# Mutating a minibinder against Naegleria gruberi cofilin

The target is cofilin from Naegleria gruberi.

Target sequence: MLNCQFDDEIIQTYEEMRMGKGDHKELKFLVLKVEENSVLIDHDLTKLSTLEELTNQLPEKNTRFIIYHLDFEMPSQNTNSQVKEGSRTKMMFITWCPNETNVKEKFQVAAIVKTVKHKLTGLSTTIHCSNRNEIDEKSMIEKCLTFMK

Starting binder sequence: NKERKERQEKILKELEEYLEILKEFEENGIKSEEEAEELIKKRNKLEEEVVEEVDISEEFDEKFEKVVDKFLKRQ

Computed backbone of the complex, before any changes:
Amino acid sequence: MLNCQFDDEIIQTYEEMRMGKGDHKELKFLVLKVEENSVLIDHDLTKLSTLEELTNQLPEKNTRFIIYHLDFEMPSQNTNSQVKEGSRTKMMFITWCPNETNVKEKFQVAAIVKTVKHKLTGLSTTIHCSNRNEIDEKSMIEKCLTFMK
Amino acid sequence: NKERKERQEKILKELEEYLEILKEFEENGIKSEEEAEELIKKRNKLEEEVVEEVDISEEFDEKFEKVVDKFLKRQ
Repeated sequence: MLNCQFDDEIIQTYEEMRMGKGDHKELKFLVLKVEENSVLIDHDLTKLSTLEELTNQLPEKNTRFIIYHLDFEMPSQNTNSQVKEGSRTKMMFITWCPNETNVKEKFQVAAIVKTVKHKLTGLSTTIHCSNRNEIDEKSMIEKCLTFMK
Repeated sequence: NKERKERQEKILKELEEYLEILKEFEENGIKSEEEAEELIKKRNKLEEEVVEEVDISEEFDEKFEKVVDKFLKRQ
């Protein structure tokens, strides 16, 4: 599998986002792109304010990787002693791989996912998306709740 | 309970299917883009359904990489 260079800025930004510290403590999503053999922050997309804005701006023909700070409240308090009530935070990992990408690009996505998971600790579920409708906060919450049952 | 057990059985079946396809491609190579996309699709599906504690072992990742490298060299 191809090894991609991984910009040190990504690791620093992610840790601030995850730990709630530093200049990026309130960042809602961190978007990465691939240029040649390097994984870099997509600053234009990362600076957007909402998931809806991000989703609308995702490129039609290029891949992206999204680390999303998902916050949600547990829905059930009286049905299962294994699941505690309260709020939860999950660092979701979303791949944007539009249907028009070729096979080489799709294999590159798989390699980058492996690298990201190795370098960024604490990522939760990986979600592979090829359509804008698949990037949905309610769907992500439902998936998290399924794994907690 | 029943829901968790059903999910685990589904994941195991999908893992077995992925590993069978991976073994076939390791032995015979991927011969078309359709076969490559099938492998990727099954890998992606597993990755979405497996959280935290279950991980495709390094042995299977090595086989995946070998199959991919061989296919890409033919392109």

All structures and outcomes here are computed predictions, not measurements.

## Candidate 1

Problem: With E47D and E65I, is the binder predicted to hold cofilin more tightly or more loosely?

Solution: More tightly, and this becomes the parent sequence. On binder helix 2, the shorter D47 keeps the salt bridge to target K117 and hydrogen bond to H128. On helix 3, position 65 trades contact with target M1 and a K114 salt bridge for packing against L2 and F107. That hydrophobic patch plausibly suits isoleucine, though neither mutation is tested alone.

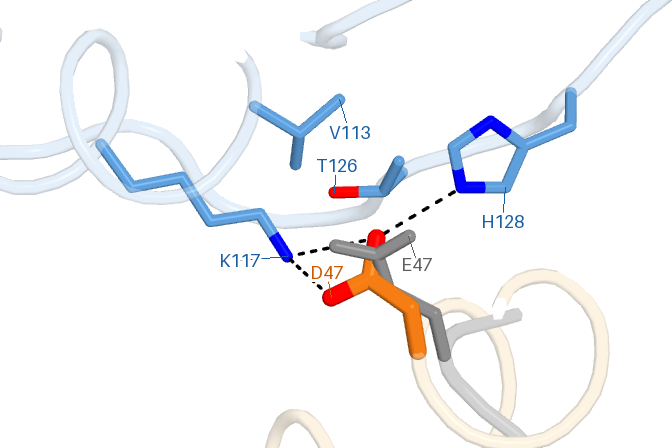
E47D near target K117 and H128, with the old side chain gray, the new one orange and target residues blue. Dashes in these pictures mark polar contacts in a single prediction; the text follows the consensus of the predictions, so the two can differ.

## Candidate 2

Problem: How do E58W and L72Y affect predicted binding?

Solution: Very unfavourably, so the parent sequence stays. In helix 3, E58 pairs with target K114, and L72 rests on K104 and F107. The mutations remove a charge and add bulk, either of which might hurt, but no reliable pose emerges to show which.

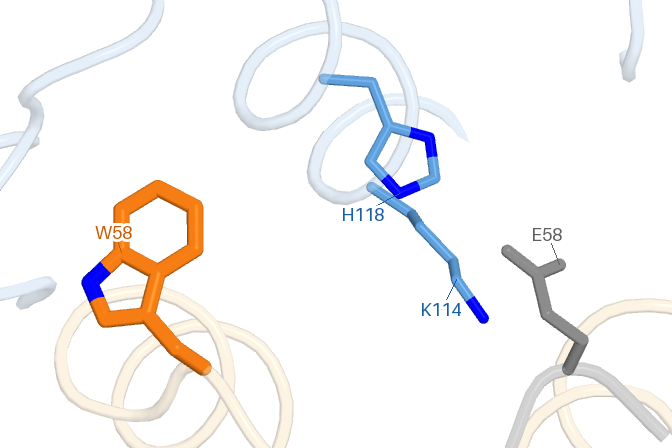
E58W overlaid on the parent's pose, near target K114 and H118.

## Candidate 3

Problem: Do N1S, V50A and E58D make the binder less sticky in the model?

Solution: No, stickier, and all three enter the parent sequence. D58 keeps the salt bridge to target K114 with a shorter side chain. Position 1 still only grazes target K149, and position 50 has no lasting contact. Elsewhere, binder E53 gains target F147 and L72 gains V103, while R43 loses A110. No single mutation can be credited.

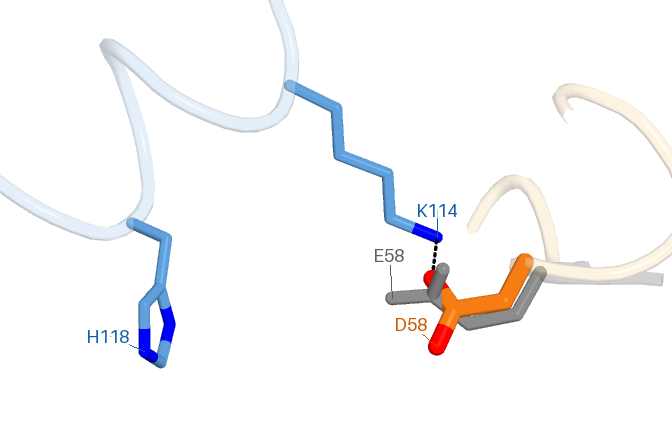
E58D beside target K114 and H118.

## Candidate 4

Problem: What is the predicted consequence of E35Q, D58E and D69L?

Solution: Decline, and a steep one; all are discarded. In the parent, E35 makes no steady contact, D58 pairs with target K114, and D69 lies against F107. The candidate has no dependable pose. Earlier designs accommodate E58, which casts some suspicion on D69L, although leucine would seem to suit an aromatic neighbour.

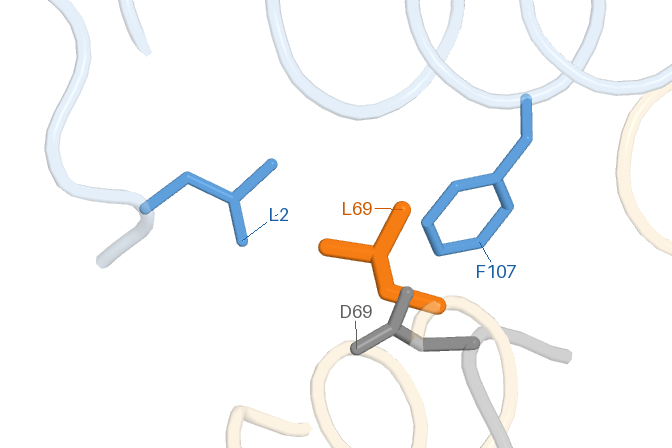
D69L near target L2 and F107.

## Candidate 5

Problem: Do R4E, D47H and F64V improve predicted binding?

Solution: No, they bring a large regression and are dropped. Binder R4 hydrogen-bonds to the backbone of target F147, D47 engages K117 and H128, and F64 covers F107 and A110. Reversing a charge, removing an acid and shrinking an aromatic could each cost an interaction, and no trustworthy pose remains.

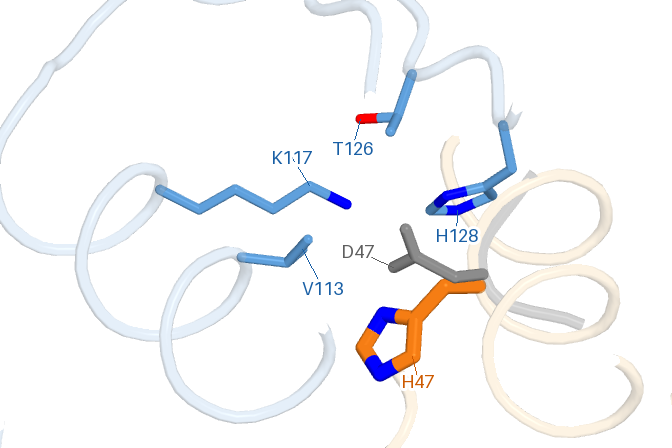
D47H among target V113, K117, T126 and H128.

## Candidate 6

Problem: Does the model have L15Q, N44F and F60L binding more tightly or more loosely than the parent sequence?

Solution: Far more loosely, with no credible pose, so none is kept. Of these positions only N44, on helix 2, steadily touches the target, at H128. Phenylalanine may crowd that site, or changing the hydrophobic L15 and F60 may unsettle the binder's own fold.

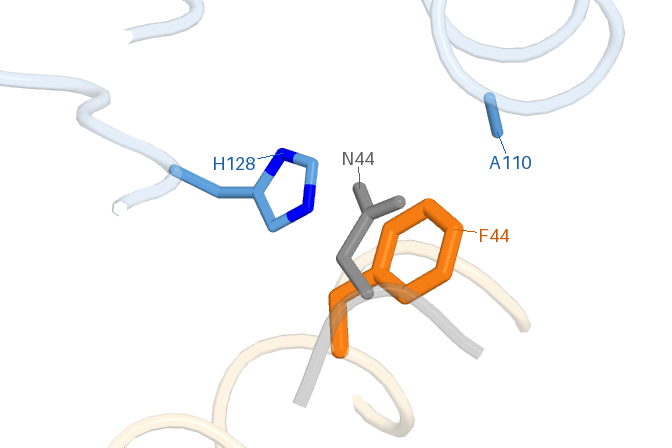
N44F superimposed on the parent's pose, near target A110 and H128.

## Candidate 7

Problem: Characterise the computed effect of R7Q and E48Y.

Solution: Strongly unfavourable; the parent sequence stands. On helix 1, Q7 loses arginine's hydrogen bond to the backbone of target K149. On helix 2, E48 packs against target I127 and H128, bonds to the H128 backbone and pairs with K143, whereas Y48 retains only the H128 packing. Binder D47 also loses its K117 salt bridge. These polar losses probably outweigh a new bridge from binder D61 to K114.

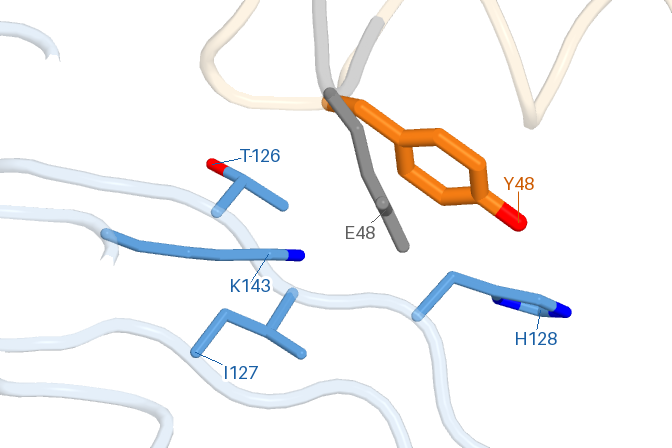
E48Y beside target T126, I127, H128 and K143.

## Candidate 8

Problem: With R7K, D61Y and V68F, is the binder expected to become less sticky?

Solution: Yes, much less, and the mutations are set aside. In the parent, R7 bonds to the backbone of target K149, D61 brushes K114, and V68 sits on F107. Two new rings on helix 3 might overfill the interface, but without a reliable pose this is conjecture.

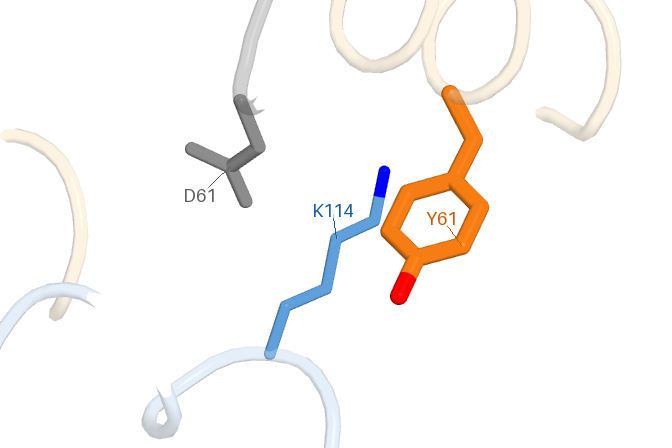
D61Y placed on the parent's pose, next to target K114.

## Candidate 9

Problem: Which word describes predicted binding after D47F and L72V?

Solution: Collapse. No convincing pose forms, and the parent sequence stays. Phenylalanine cannot reproduce D47's salt bridge to target K117 or its hydrogen bond to H128, and valine has less reach than L72 toward V103 and F107. Both candidates lacking an acid at 47 fare badly, suggesting it matters, though each carries other mutations.

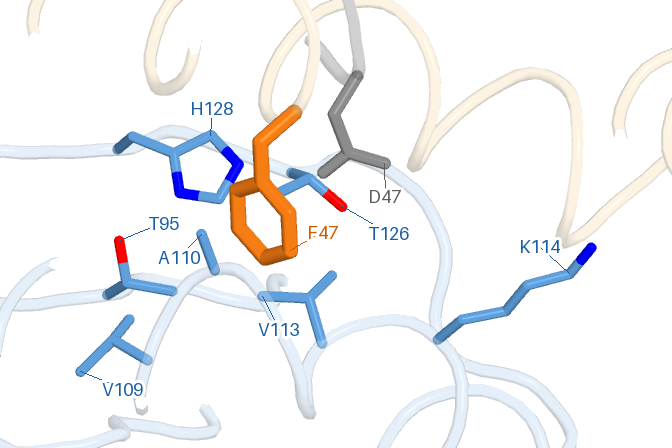
D47F overlaid on the parent's pose, near target V113, K114, T126 and H128.

## Candidate 10

Problem: Are R43Y, V51N and E53T a predicted improvement?

Solution: Yes, and they join the parent sequence. On helix 2, R43 only skims target A110, whereas Y43 packs against A110 and K114. In the following loop, V51 touches only target F147; N51 adds T125 and T126 and hydrogen-bonds to the T126 backbone. T53 largely lets go of F147.

Binder E52 also picks up target S124 and T125, and D47 pairs with K114, while the salt bridges of binder E37 and D58 disappear. The gain may come from securing the loop against the target's strand, from the tyrosine, or both.

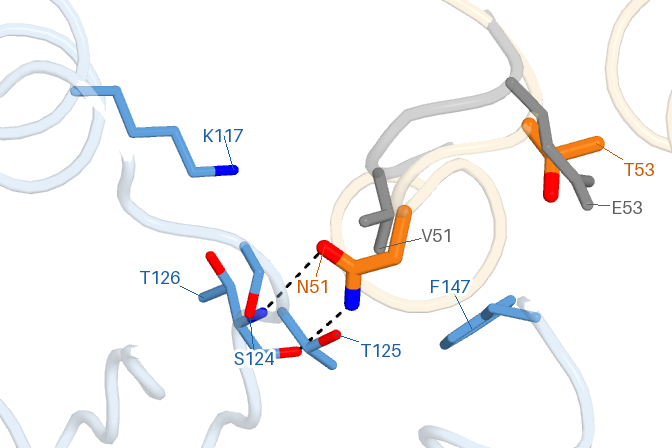
V51N and E53T near target S124, T125, T126 and F147.

## Candidate 11

Problem: Do F25Y and E49D tighten or loosen modelled binding?

Solution: Neither; it is about the same, so the parent sequence stays. Position 25, on helix 1, has no steady target contact, and position 49, on helix 2, only grazes target F147 with either acid. These conservative changes seem too peripheral to matter.

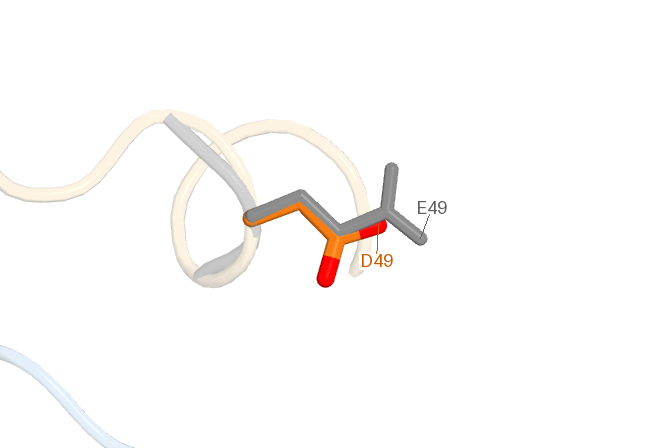
E49D, with no target residue close enough to draw.

## Candidate 12

Problem: What is the predicted effect of E9K with E49D?

Solution: Neutral, and neither is retained. The charge reversal at 9, on helix 1, lies outside the interface, and D49 again just brushes target F147. A new contact between binder L72 and target K104 brings no evident benefit.

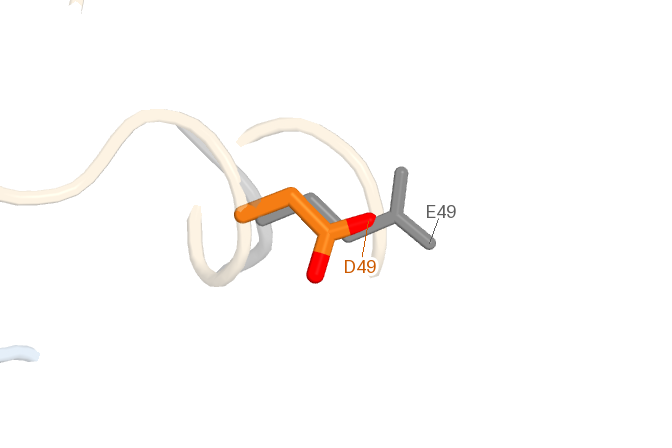
E49D, with no target residue in drawing range.

## Candidate 13

Problem: Do Y43M and N51V reduce predicted stickiness?

Solution: Yes, greatly, so Y43 and N51 stay. M43 loses tyrosine's packing on target A110 and K114. V51 still touches target T125 and F147, but its side chain cannot hydrogen-bond, and the link to the T126 backbone goes. Binder E52 also releases S124 and T125. Extra packing on target F107 apparently fails to compensate, though the two mutations' shares are unknown.

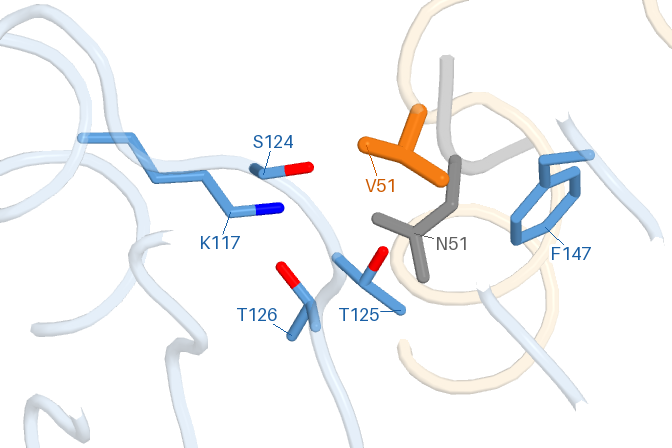
N51V near target S124, T125, T126 and F147.

## Candidate 14

Problem: How does computed binding respond to E37K, N51I and E52P?

Solution: Plummets. The candidate has no dependable pose and is dropped. Isoleucine lacks the polar group N51 offers target T126, while proline constrains the loop and removes the side chain facing S124 and T125. Binder E37, which touches target V103, also reverses charge. A disrupted loop is plausible but unproven.

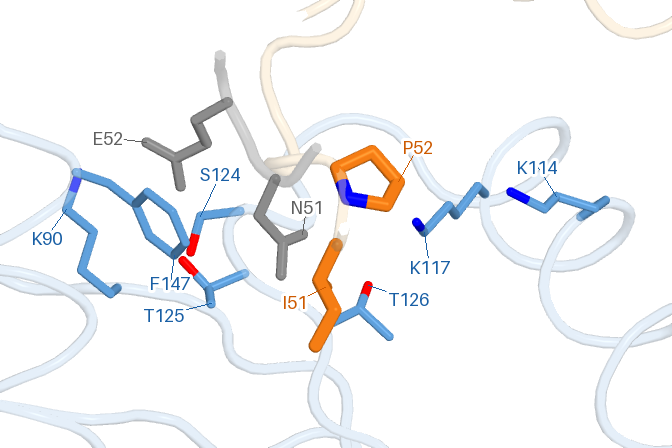
N51I and E52P laid onto the parent's pose, near target S124, T125, T126 and F147.

## Candidate 15

Problem: Does combining F25Y, E49D and V68L improve predicted binding?

Solution: No, it is neither better nor worse, and the parent sequence stays. The first two mutations are already neutral as a pair. On helix 3, L68 packs against target F107 as valine does, so this site appears to accept a slightly larger aliphatic residue.

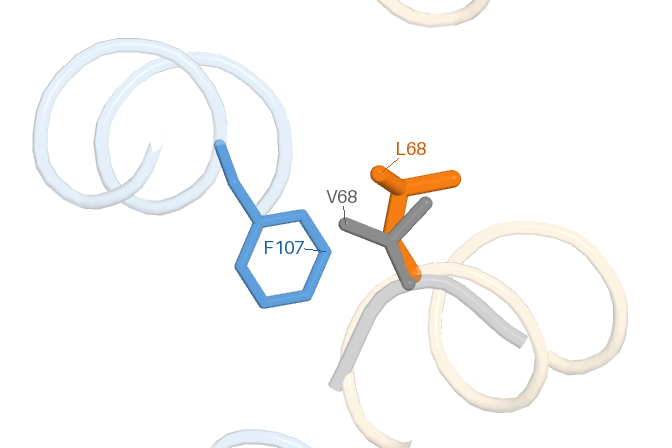
V68L against target F107.

## Candidate 16

Problem: With T53D and D61T, is the modelled grip tighter or looser?

Solution: Neither, and they are not adopted. In the loop, D53 makes fuller contact with target F147. On helix 3, T61 still touches target K114 but gives up the salt bridge, and binder D47 and Y43 lose K114 too. These losses may be minor, or offset by new contacts such as binder S1 with target K149.

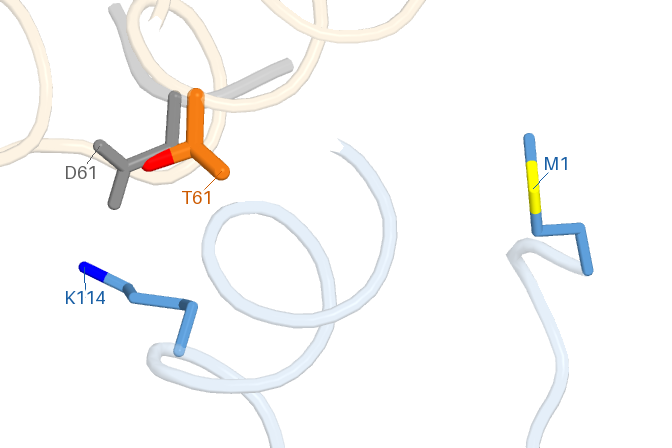
D61T near target M1 and K114.

## Candidate 17

Problem: Characterise predicted binding with D61T and D69K.

Solution: Essentially unaltered, so the parent sequence stands. T61 now scarcely reaches target K114, again suggesting that this salt bridge is dispensable. K69 lies against target F107 as aspartate does, so that contact seems not to need a particular charge.

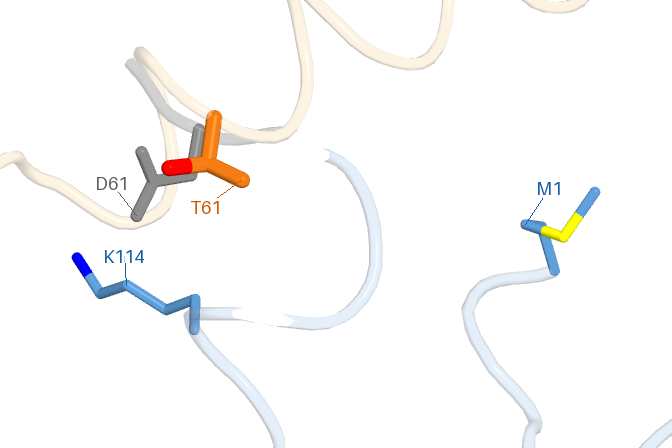
D61T beside target M1 and K114.

## Candidate 18

Problem: Is the binder expected to be less sticky with E37I, I40F and N44L?

Solution: Yes, far less, and these helix 2 mutations are discarded. I37 adds target K106 to its V103 contact, F40 reaches beyond K106 and F107 to C97 and V109, and L44 still meets H128. However, binder Y43 and D47 lose target K114, and E48 loses its H128 packing. Those same losses are tolerated in candidate 17, so the contacts do not explain the drop.

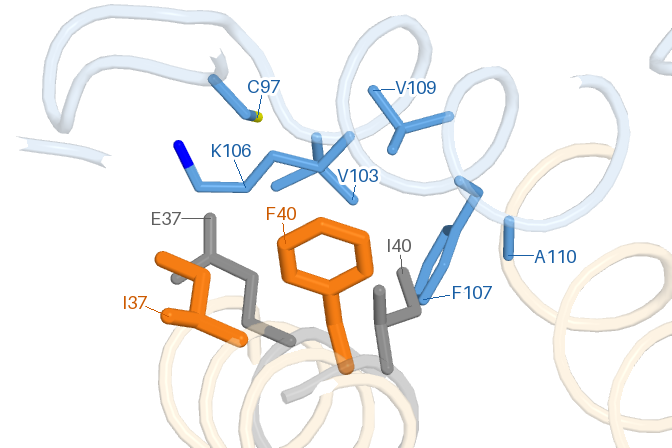
I40F and E37I near target C97, V103, K106, F107 and V109.

## Candidate 19

Problem: Give a verdict on the predicted change with R4W, E33K and N51S.

Solution: None, so the parent sequence stays. W4 gives up a faint contact with target K149, and K33 touches V103 as glutamate does. S51 keeps contact with target T125 and F147 and the hydrogen bond to the T126 backbone. Set beside valine and isoleucine, this suggests that a small hydrogen-bonding side chain suits position 51.

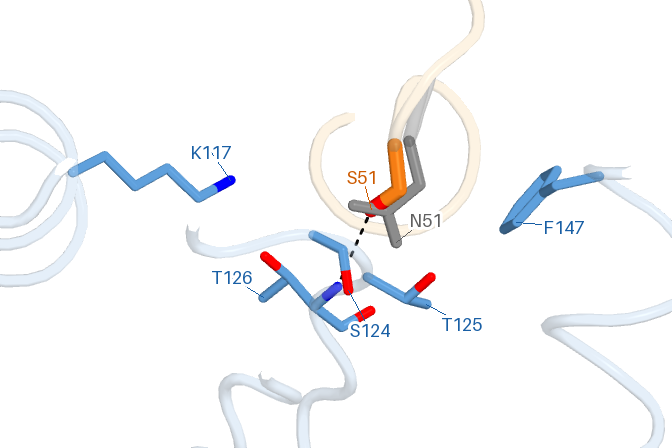
N51S near target S124, T125, T126 and F147.

## What this target wants

The best design is candidate 10, carrying N1S, R43Y, D47 from E47D, V50A, V51N, E53T, E58D and E65I. It is predicted to bind far better than the start, with a confidently modelled interface.

Final binder sequence: SKERKERQEKILKELEEYLEILKEFEENGIKSEEEAEELIKKYNKLDEEANETVDISDEFDEKFIKVVDKFLKRQ

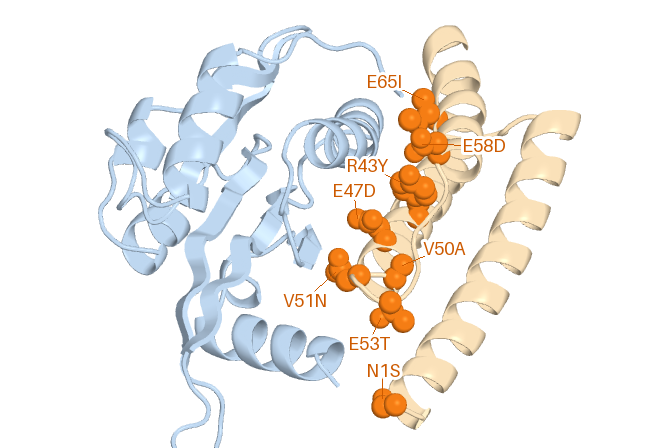
The final complex, with the target pale blue, the binder pale orange and side chains that differ from the start as orange spheres.

The predictions favour hydrophobic cover around target F107, supplied by binder I40, F64, I65, L72 and valine or leucine at 68, with Y43 against target A110 and K114. They favour acids at binder 47 and 48, facing target K117, H128 and K143, and a short acid at 58, near H118. In the loop, they favour asparagine or serine at 51 for the target T126 backbone, alongside E52 for S124 and T125.

Binder positions 9, 25, 33 and 49 tolerate the changes tried, as do threonine at 61 and lysine at 69. The predictions disfavour candidates that replace the acids at 47 or 48, return position 51 to a hydrophobic residue, shrink F64 or L72, or put aromatic rings at 40, 44, 58, 61, 68 or 72. Because mutations come in groups, these warnings apply most firmly to the combinations tested.